Client: One leucine on a helix of the target, rice Glutaredoxin-C15, meets both chains of my antibody. What surrounds it?

Target: MERVAKLSTEKAVVIFTASNCPMCHTVVSLFSDLGVGAAVHELDRDPLHGRDMERDLARRLGRSPPVPAVFIAGKLVGSTDRVMSLHLAGKLVPMLKAAGAIWL

Starting antibody: VH: QITLKESGPTLVKPTQTLTLTCTFSGFSLSTNRIFGSWIRQPPGKALEWLALIFSPNIKFNNPSLKSRLTVTKDTSKNQVVLTMTNMDPVDTATYYCARLGPGIDLHYWGQGTLVTVSS VL: DIQMTQSPSSLSTSVGDRVTITCRASQGIEKDLAWYQQKPGKAPKLLIYEASTLFSGVASRFSGSGSGTDFTFTISSLQPEDVATYFCQQLYILPPTFGQGTKLEIK

This is the structural model for those sequences.
């Protein structure tokens, strides 16, 4: 429970992923393309905390698997479908600027 | 003046693969970062969103159509291309391409092309 | 997917009348809703986005309101050129989904 809350404030953008997740690659590529230095946490590569974080994220998102899960300025934004829709609507870049994740 | 034009076959047999091309005029895909999108409308029915592409690594297909859809962007030809496999008579529709930039204000549609799937 | 339900499915009224069309989302979509006009044989034309913001070049007689799940589209004074089908669309989560449309006619 508290692990996700702690890590999600680590940087302006924090992304929780898994190794076998094509949409995780899409979302990470999107933020990279926008010039964002995101923190990326692969749940399946954390033997101590990965399963507990997965359960926490699944509860917060209301879905399983809960990846990718994107936090901006410590707030859960959503997964691929929400993040891509925000970008399409022209809302993602303003959110990133307000969070100090990009400059231009 | 920015325009989008759909091109491709208007008659397709069941099980065949449909390839539609959207050509942009008055706007360069090589120098501008926008979403190319495909939407269809069966006769007398609601619009159905099919796919979008921003780059080779940033694209999204409607999950209801699973792996039937492939979308690509050819910046050298100023085109966005849709491929849809295993066509069926229920896929008969007018197919539109559209340009969506970051923000709804960059919203342009092609005139559409009717594709009939019939044996 | 988020389902969009429009009401009414068709409407016949007179020039100069106020027209009201409603749209309901199957879950909360905040204000991420657009309204389109479509004339026969033509591509849809965006009228309103963000529930209430007029798209550039759109006549001021068109307006929208609402948030969450319940949205309203209004034509303050119907003009002859407003005969068309009107759709709502959510852009809260992909895939974007459209209402089934409201066919507007003049008596």
């Amino acid at each position: 429970m508290e692990r996700v809350a702690k890590l999600s404030t680590e940087k302006a953008v924090v992304i929780f992923t898994a190794s076998n997740c094509p949409m995780c690659h899409t979302v990470v590529s999107l933020f990279s393309d926008l010039g964002v230095g995101a923190a990326v946490h692969e749940l399946d590569r954390d033997p101590l905390h990965g399963r507990d974080m997965e359960r926490d994220l699944a509860r917060r998102l209301g879905r399983s698997p809960p990846v990718p899960a994107v936090f901006i300025a410590g707030k859960l934004v959503g997964s691929t479908d929400r993040v891509m829709s925000l970008h399409l609507a022209g809302k993602l870049v303003p959110m990133l600027k307000a969070a100090g994740a990009i400059w231009l | 003046q920015i325009t989008l034009k759909e091109s491709g076959p208007t008659l397709v047999k069941p099980t065949q693969t449909l390839t539609l091309t959207c050509t942009f005029s008055g706007f360069s895909l090589s120098t501008n970062r926008i979403f190319g999108s495909w939407i269809r409308q069966p006769p007398g029915k609601a619009l159905e969103w099919l796919a979008l592409i921003f780059s080779p690594n940033i694209k999204f297909n409607n999950p209801s159509l699973k792996s039937r859809l492939t979308v690509t962007k050819d910046t050298s030809k100023n085109q966005v291309v849709l491929t849809m496999t295993n066509m069926d008579p229920v896929d008969t529709a007018t197919y539109y391409c559209a340009r969506l930039g970051p923000g709804i204000d960059l919203h342009y549609w092609g005139q559409g092309t009717l594709v009939t799937v019939s044996s | 997917d988020i389902q969009m339900t429009q009401s009414p499915s068709s409407l016949s009224t007179s020039v100069g009348d106020r027209v009201t069309i409603t749209c309901r989302a199957s879950q909360g979509i905040e204000k991420d809703l657009a309204w389109y006009q479509q004339k026969p044989g033509k591509a849809p034309k965006l009228l309103i986005y963000e529930a209430s913001t007029l798209f550039s070049g759109v006549a001021s007689r068109f307006s929208g309101s609402g948030s969450g799940t319940d949205f309203t589209f209004t034509i303050s004074s119907l003009q002859p050129e407003d005969v068309a089908t009107y759709f709502c669309q959510q852009l809260y989560i992909l895939p974007p989904t459209f209402g089934q449309g409201t066919k507007l006619e003049i008596k």

Consultant: That is target Leu88, enclosed by heavy-chain Phe35 and Leu100 and light-chain Leu91. Nearby, target Arg82 and Lys91 pair with light-chain acids. Numbering is sequential along each chain. All structures and outcomes here are computed predictions, unverified by measurement. Each trial is compared with the reference, the best design so far.

Client: Could heavy-chain Asn57His with light-chain Ile93Leu weaken the interaction?

Consultant: Unlikely; they should strengthen it, and both enter the reference. The histidine hydrogen-bonds to target His25, which asparagine only grazed, while leucine keeps isoleucine's packing against target Asp81 and Arg82. Heavy-chain Phe60 also reaches target Met23. Neither mutation can claim the credit alone.

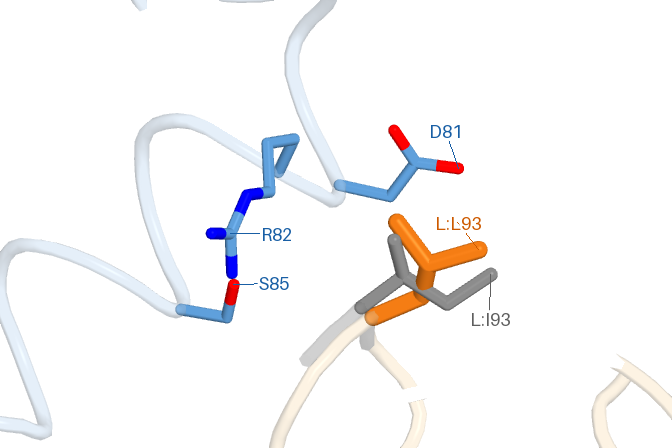
Light-chain Ile93Leu (old side chain gray, new orange) with target Asp81, Arg82 and Ser85 (blue). Dashes in these pictures mark polar contacts in a single prediction; the text goes by what most predictions agree on, which may be fewer bonds.

Client: Do heavy-chain His57Arg, Pro102Ile and Asp105Ser with light-chain Leu91Ile reduce binding?

Consultant: Yes, predicted binding falls. The arginine forms a salt bridge with target Asp33, while heavy-chain Arg33 and Ile58 lose hold of that residue. Both new isoleucines preserve existing packing, and the serine makes no steady contact, so the cause is unclear.

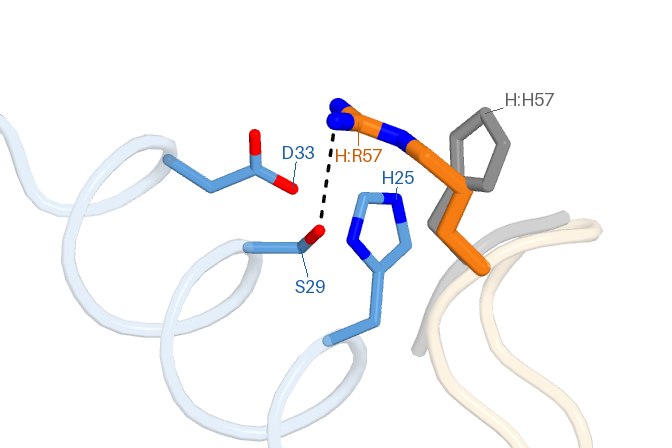
Heavy-chain His57Arg with target His25, Ser29 and Asp33.

Client: I'm tempted to drop heavy-chain Asp105Val with light-chain Leu94His. Would I miss a better binder?

Consultant: No, drop it; expected binding declines sharply. No reliable pose emerges, so any explanation is tentative. The aspartate has no steady target contact, but the leucine rests against target Asp81, Met84, Ser85 and Leu88, where a polar ring may fit poorly.

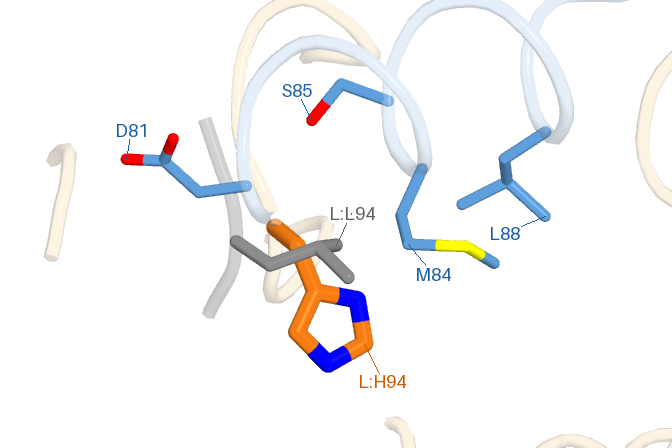
Light-chain Leu94His with target Asp81, Met84, Ser85 and Leu88.

Client: Could heavy-chain Phe54Leu with light-chain Leu91Ile weaken the interaction?

Consultant: Unlikely; it should strengthen, and both carry forward. Heavy-chain position 54 only brushes the target before and after. The isoleucine gives up packing against target Leu88, and heavy-chain His57 loses its hydrogen bond, though both contacts reappear in later models of this reference. The contacts don't explain the gain.

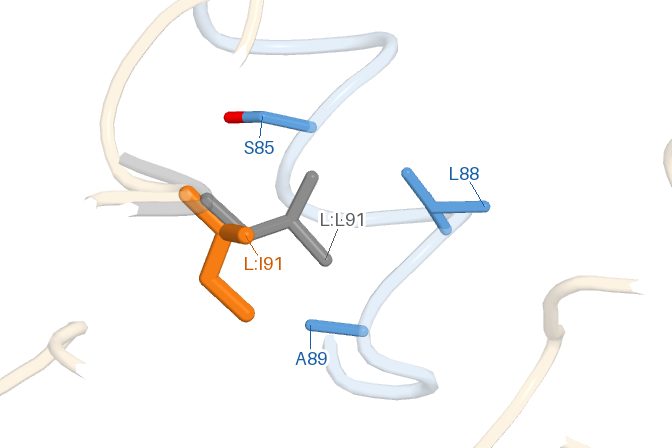
Light-chain Leu91Ile with target Ser85, Leu88 and Ala89.

Client: Do heavy-chain Gly101Gln, Pro102Ile and His107Asp with light-chain Lys31Asp reduce binding?

Consultant: No, predicted binding rises slightly, and all four join the reference. Light-chain Asp31, replacing a lysine without steady contact, bridges to target Lys91, as light-chain Glu30 now does, while light-chain Glu50 lets go. The charge reversal plausibly suits this basic patch, but isn't tested alone. Heavy-chain contacts hardly change.

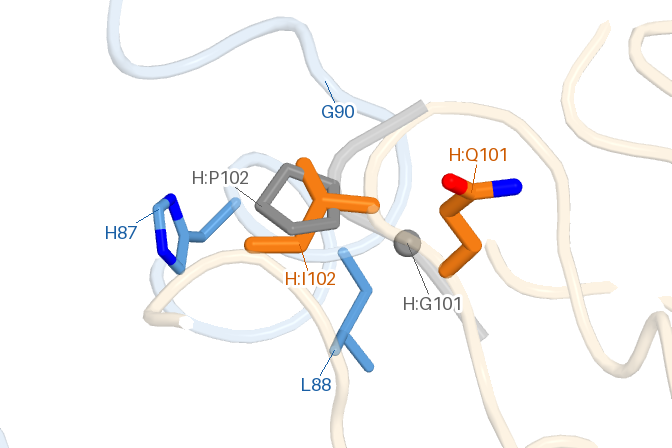
Heavy-chain Pro102Ile and Gly101Gln with target His87, Leu88 and Gly90.

Client: Would dropping heavy-chain Gly103Leu with light-chain Tyr92Asp mean missing a better binder?

Consultant: No; modelled binding is far weaker. The leucine keeps glycine's backbone hydrogen bond to target Leu88. The aspartate replaces tyrosine's packing against target Arg82 with a salt bridge, but light-chain Glu30 and Asp32 lose theirs to that arginine. Another acid may overcrowd an already negative region.

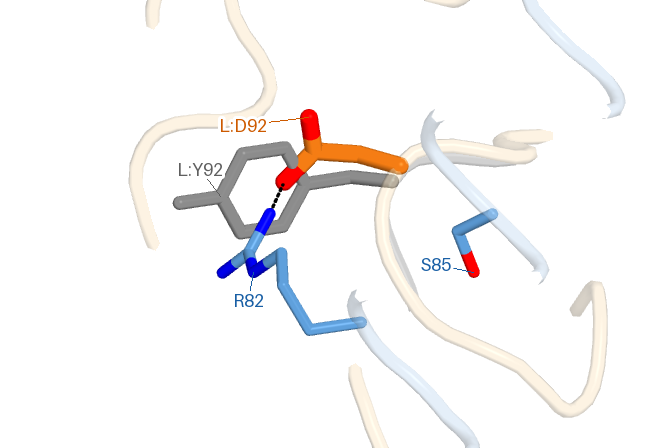
Light-chain Tyr92Asp with target Arg82 and Ser85.

Client: Could heavy-chain Leu100Tyr with light-chain Tyr92Ser weaken the interaction?

Consultant: Yes, a slight weakening is predicted. The new tyrosine still lies against target Leu88 and adds a hydrogen bond to its backbone. Serine trades ring packing for a hydrogen bond to target Arg82, which loses its bridge to light-chain Asp32. The new bonds may partly offset those losses.

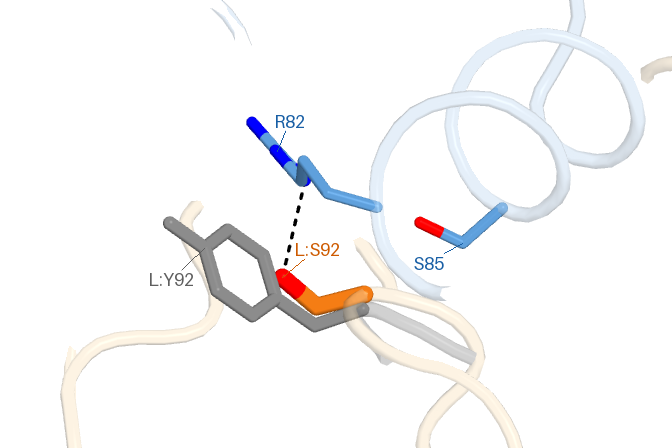
Light-chain Tyr92Ser with target Arg82 and Ser85.

Client: Does heavy-chain Ile102Leu with light-chain Leu93Arg reduce binding?

Consultant: No, predicted binding holds, leaving the reference unchanged. The new leucine touches target Leu88 as well as His87. The arginine gains a salt bridge to target Asp81 but gives up packing against target Arg82. Gains and losses seem to cancel.

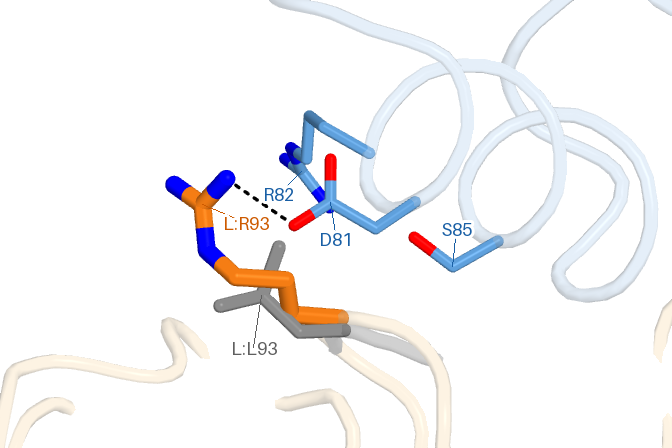
Light-chain Leu93Arg with target Asp81, Arg82 and Ser85.

Client: I'm tempted to skip heavy-chain His57Lys with light-chain Tyr92Asp, Leu93Asn and Leu94His. Would I miss an improvement?

Consultant: No, skip it; computed binding falls steeply. Lysine loses the hydrogen bond to target His25. The light-chain loop gains a salt bridge to target Arg82 but surrenders packing against target Arg82 and Leu88 and its backbone bond to target Asp81. Its close fit probably matters more than the added charge pair.

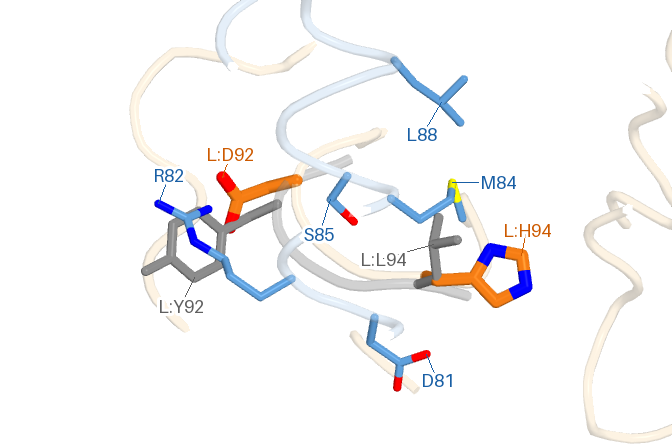
Light-chain Leu94His and Tyr92Asp with target Asp81, Arg82, Met84 and Leu88.

Client: Could heavy-chain His57Arg and Asp105Gly weaken the interaction?

Consultant: Unlikely; it should stay similar, so the reference stands. Arginine exchanges the hydrogen bond to target His25 for contact with target Ser29 and a bridge to target Asp33, perhaps an even trade. Heavy-chain position 105 has no steady contact either way.

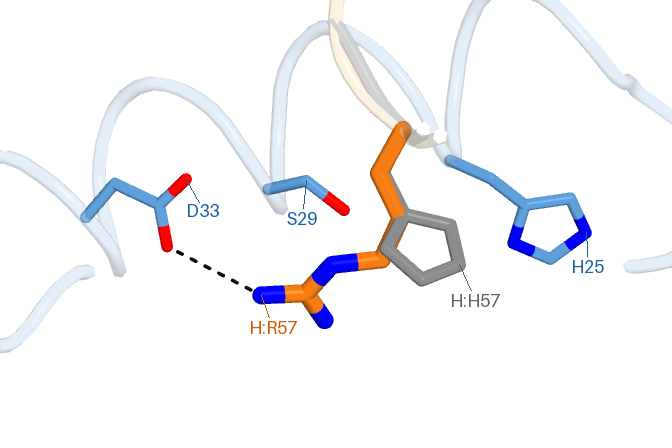
Heavy-chain His57Arg with target His25, Ser29 and Asp33.

Client: Do light-chain Tyr92Glu and Leu94Met reduce binding?

Consultant: Yes, a large reduction is predicted. Methionine reproduces leucine's contacts, which casts suspicion on the glutamate. It bridges to target Arg82, but the tyrosine's packing disappears, as does light-chain Asp32's bridge to that arginine.

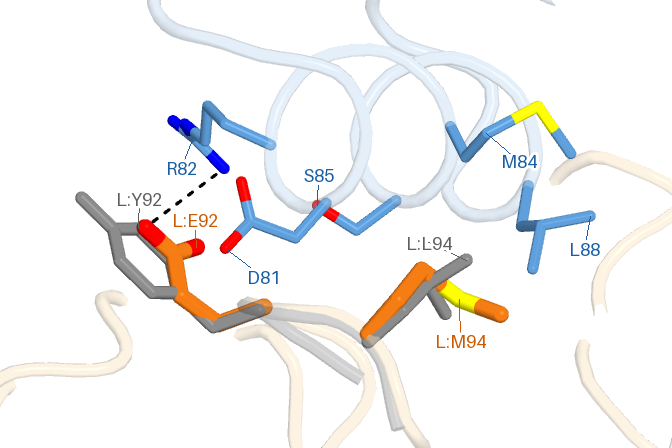
Light-chain Leu94Met and Tyr92Glu with target Asp81, Arg82, Met84 and Ser85.

Client: Would leaving out heavy-chain Leu100Val with light-chain Leu94Thr cost me a better binder?

Consultant: No; expected binding declines. Valine still touches target Leu88. Threonine adds a hydrogen bond to target Asp81's backbone but loses packing against that residue and target Leu88. Two shorter side chains probably cover this hydrophobic patch less well.

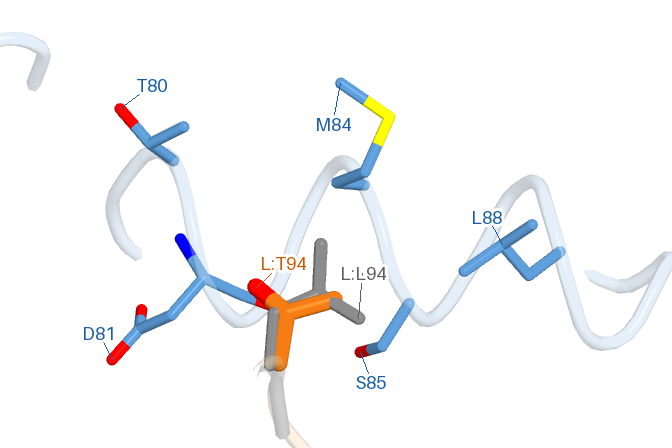
Light-chain Leu94Thr with target Asp81, Met84, Ser85 and Leu88.

Client: Could heavy-chain Phe35Trp and Leu100Glu with light-chain Tyr92Asp and Leu93Asn weaken the interaction?

Consultant: Yes, it is expected to weaken greatly. Tryptophan reaches further, to target Leu30 and Met84, but glutamate puts a charge against nonpolar target Leu88. The light chain loses packing and its Asp32 bridge at target Arg82, plus its backbone bond to target Asp81. Several mutations may share the blame.

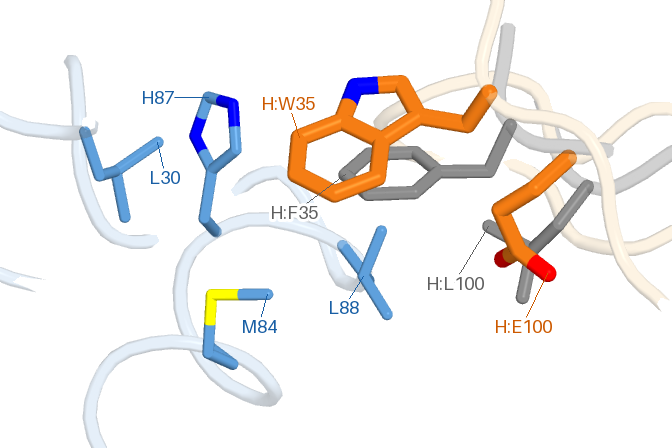
Heavy-chain Phe35Trp and Leu100Glu with target Leu30, Met84, His87 and Leu88.

Client: Do light-chain Tyr92Glu and Leu93Arg reduce binding?

Consultant: Yes, predicted binding drops sharply. The glutamate pairs with target Arg82 while light-chain Glu30 and Asp32 release it. The new arginine puts a like charge beside that same residue, where leucine used to pack. Repulsion may compound the loss of the tyrosine.

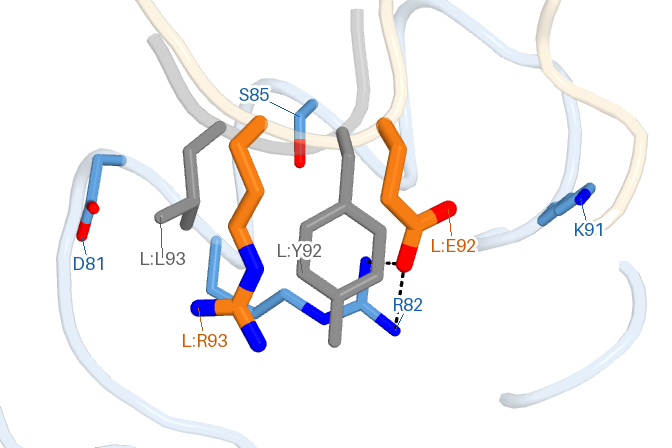
Light-chain Tyr92Glu and Leu93Arg with target Asp81, Arg82, Ser85 and Lys91.

Client: I'm tempted to drop heavy-chain Phe35Thr and Leu52Met. Would I miss anything better?

Consultant: No, modelled binding is about the same, and the reference stays. Threonine loses the ring's packing against target His87 and Leu88, while methionine settles against the latter, which its predecessor only skimmed. One may compensate for the other.

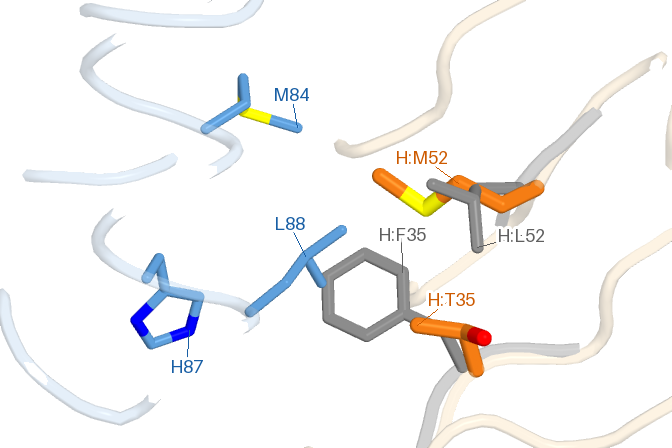
Heavy-chain Phe35Thr and Leu52Met with target Met84, His87 and Leu88.

Client: Could heavy-chain Gly103Leu with light-chain Ile91Lys weaken the interaction?

Consultant: Yes, it is predicted to weaken. The backbone bond to target Leu88 survives, but lysine contacts target Ala89 instead of covering that leucine. Burying a charge could be costly, as could adding bulk in place of glycine.

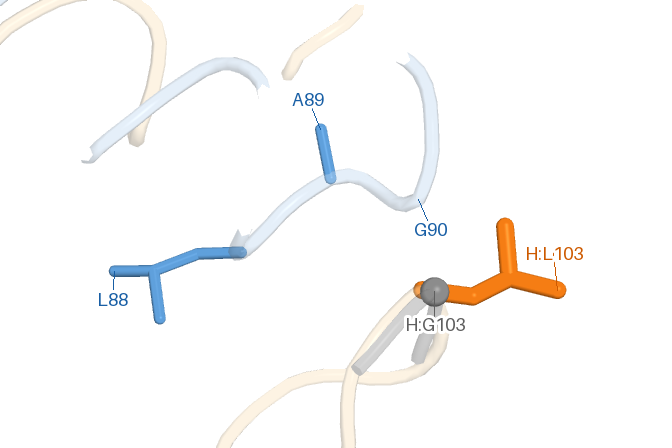
Heavy-chain Gly103Leu with target Leu88, Ala89 and Gly90.

Client: Do heavy-chain Ile34Val and Ser55Asn reduce binding?

Consultant: No, computed binding holds, and neither carries forward. Asparagine hydrogen-bonds to target Asp33, which serine scarcely reached, but that may merely replace a bond to water. Heavy-chain position 34 makes no steady contact in either form.

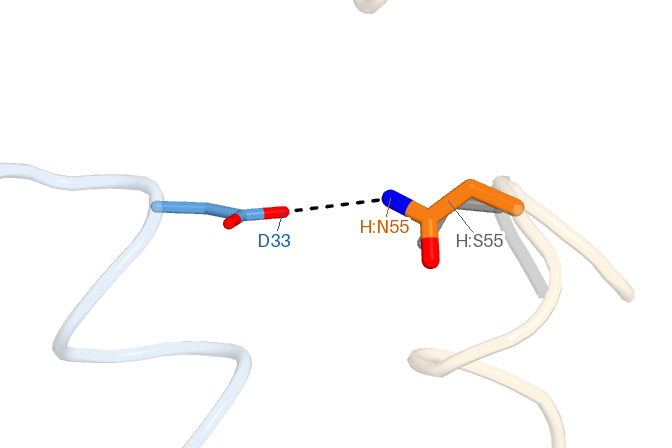
Heavy-chain Ser55Asn with target Asp33.

Client: Would dropping heavy-chain His57Arg with light-chain Pro96Leu mean missing a better binder?

Consultant: Yes, keep it; it is predicted to bind better and becomes the reference. Arginine again swaps target His25 for Ser29 and Asp33. Since that swap brought no gain in other combinations, the leucine may help indirectly, perhaps by reshaping its loop. Like the proline, it has no steady target contact, so this remains uncertain.

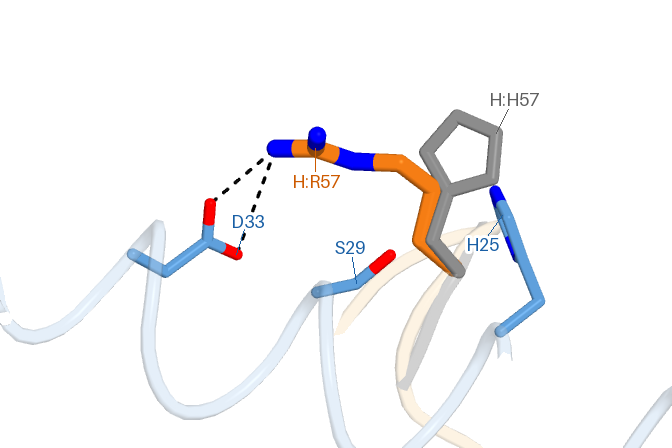
Heavy-chain His57Arg with target His25, Ser29 and Asp33.

Client: Which design is best overall?

Consultant: That one, with a confident pose and far better predicted binding than the start. It carries heavy-chain Phe54Leu, Asn57Arg, Gly101Gln, Pro102Ile and His107Asp, and light-chain Lys31Asp, Leu91Ile, Ile93Leu and Pro96Leu.

Its sequence: VH: QITLKESGPTLVKPTQTLTLTCTFSGFSLSTNRIFGSWIRQPPGKALEWLALILSPRIKFNNPSLKSRLTVTKDTSKNQVVLTMTNMDPVDTATYYCARLQIGIDLDYWGQGTLVTVSS VL: DIQMTQSPSSLSTSVGDRVTITCRASQGIEDDLAWYQQKPGKAPKLLIYEASTLFSGVASRFSGSGSGTDFTFTISSLQPEDVATYFCQQIYLLPLTFGQGTKLEIK

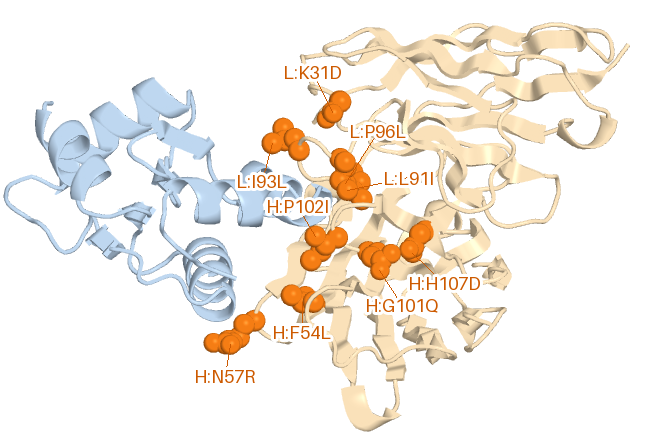
The final complex, with the target pale blue, the antibody pale orange and side chains differing from the start as orange spheres.

Client: What does this target want from a binder?

Consultant: The predictions favor nonpolar cover for target His87 and Leu88, from heavy-chain positions 35, 52, 100 and 102 and light-chain Ile91, with heavy-chain Gly103 supplying a backbone bond. Heavy-chain Ile58 and Phe60 extend the packing, and heavy-chain position 57 accepts histidine or arginine.

They also favor acids at light-chain positions 30 to 32, facing target Arg82 and Lys91, and uncharged, bulky light-chain Tyr92, Leu93 and Leu94 along target Asp81 to Ser85.

Although mutations always come in groups here, the predictions argue against charges beside target Leu88, leucine at heavy-chain position 103 and replacing light-chain Leu94. Above all, they disfavor an acid at light-chain position 92: every such variant is predicted to bind far worse, despite its new salt bridge.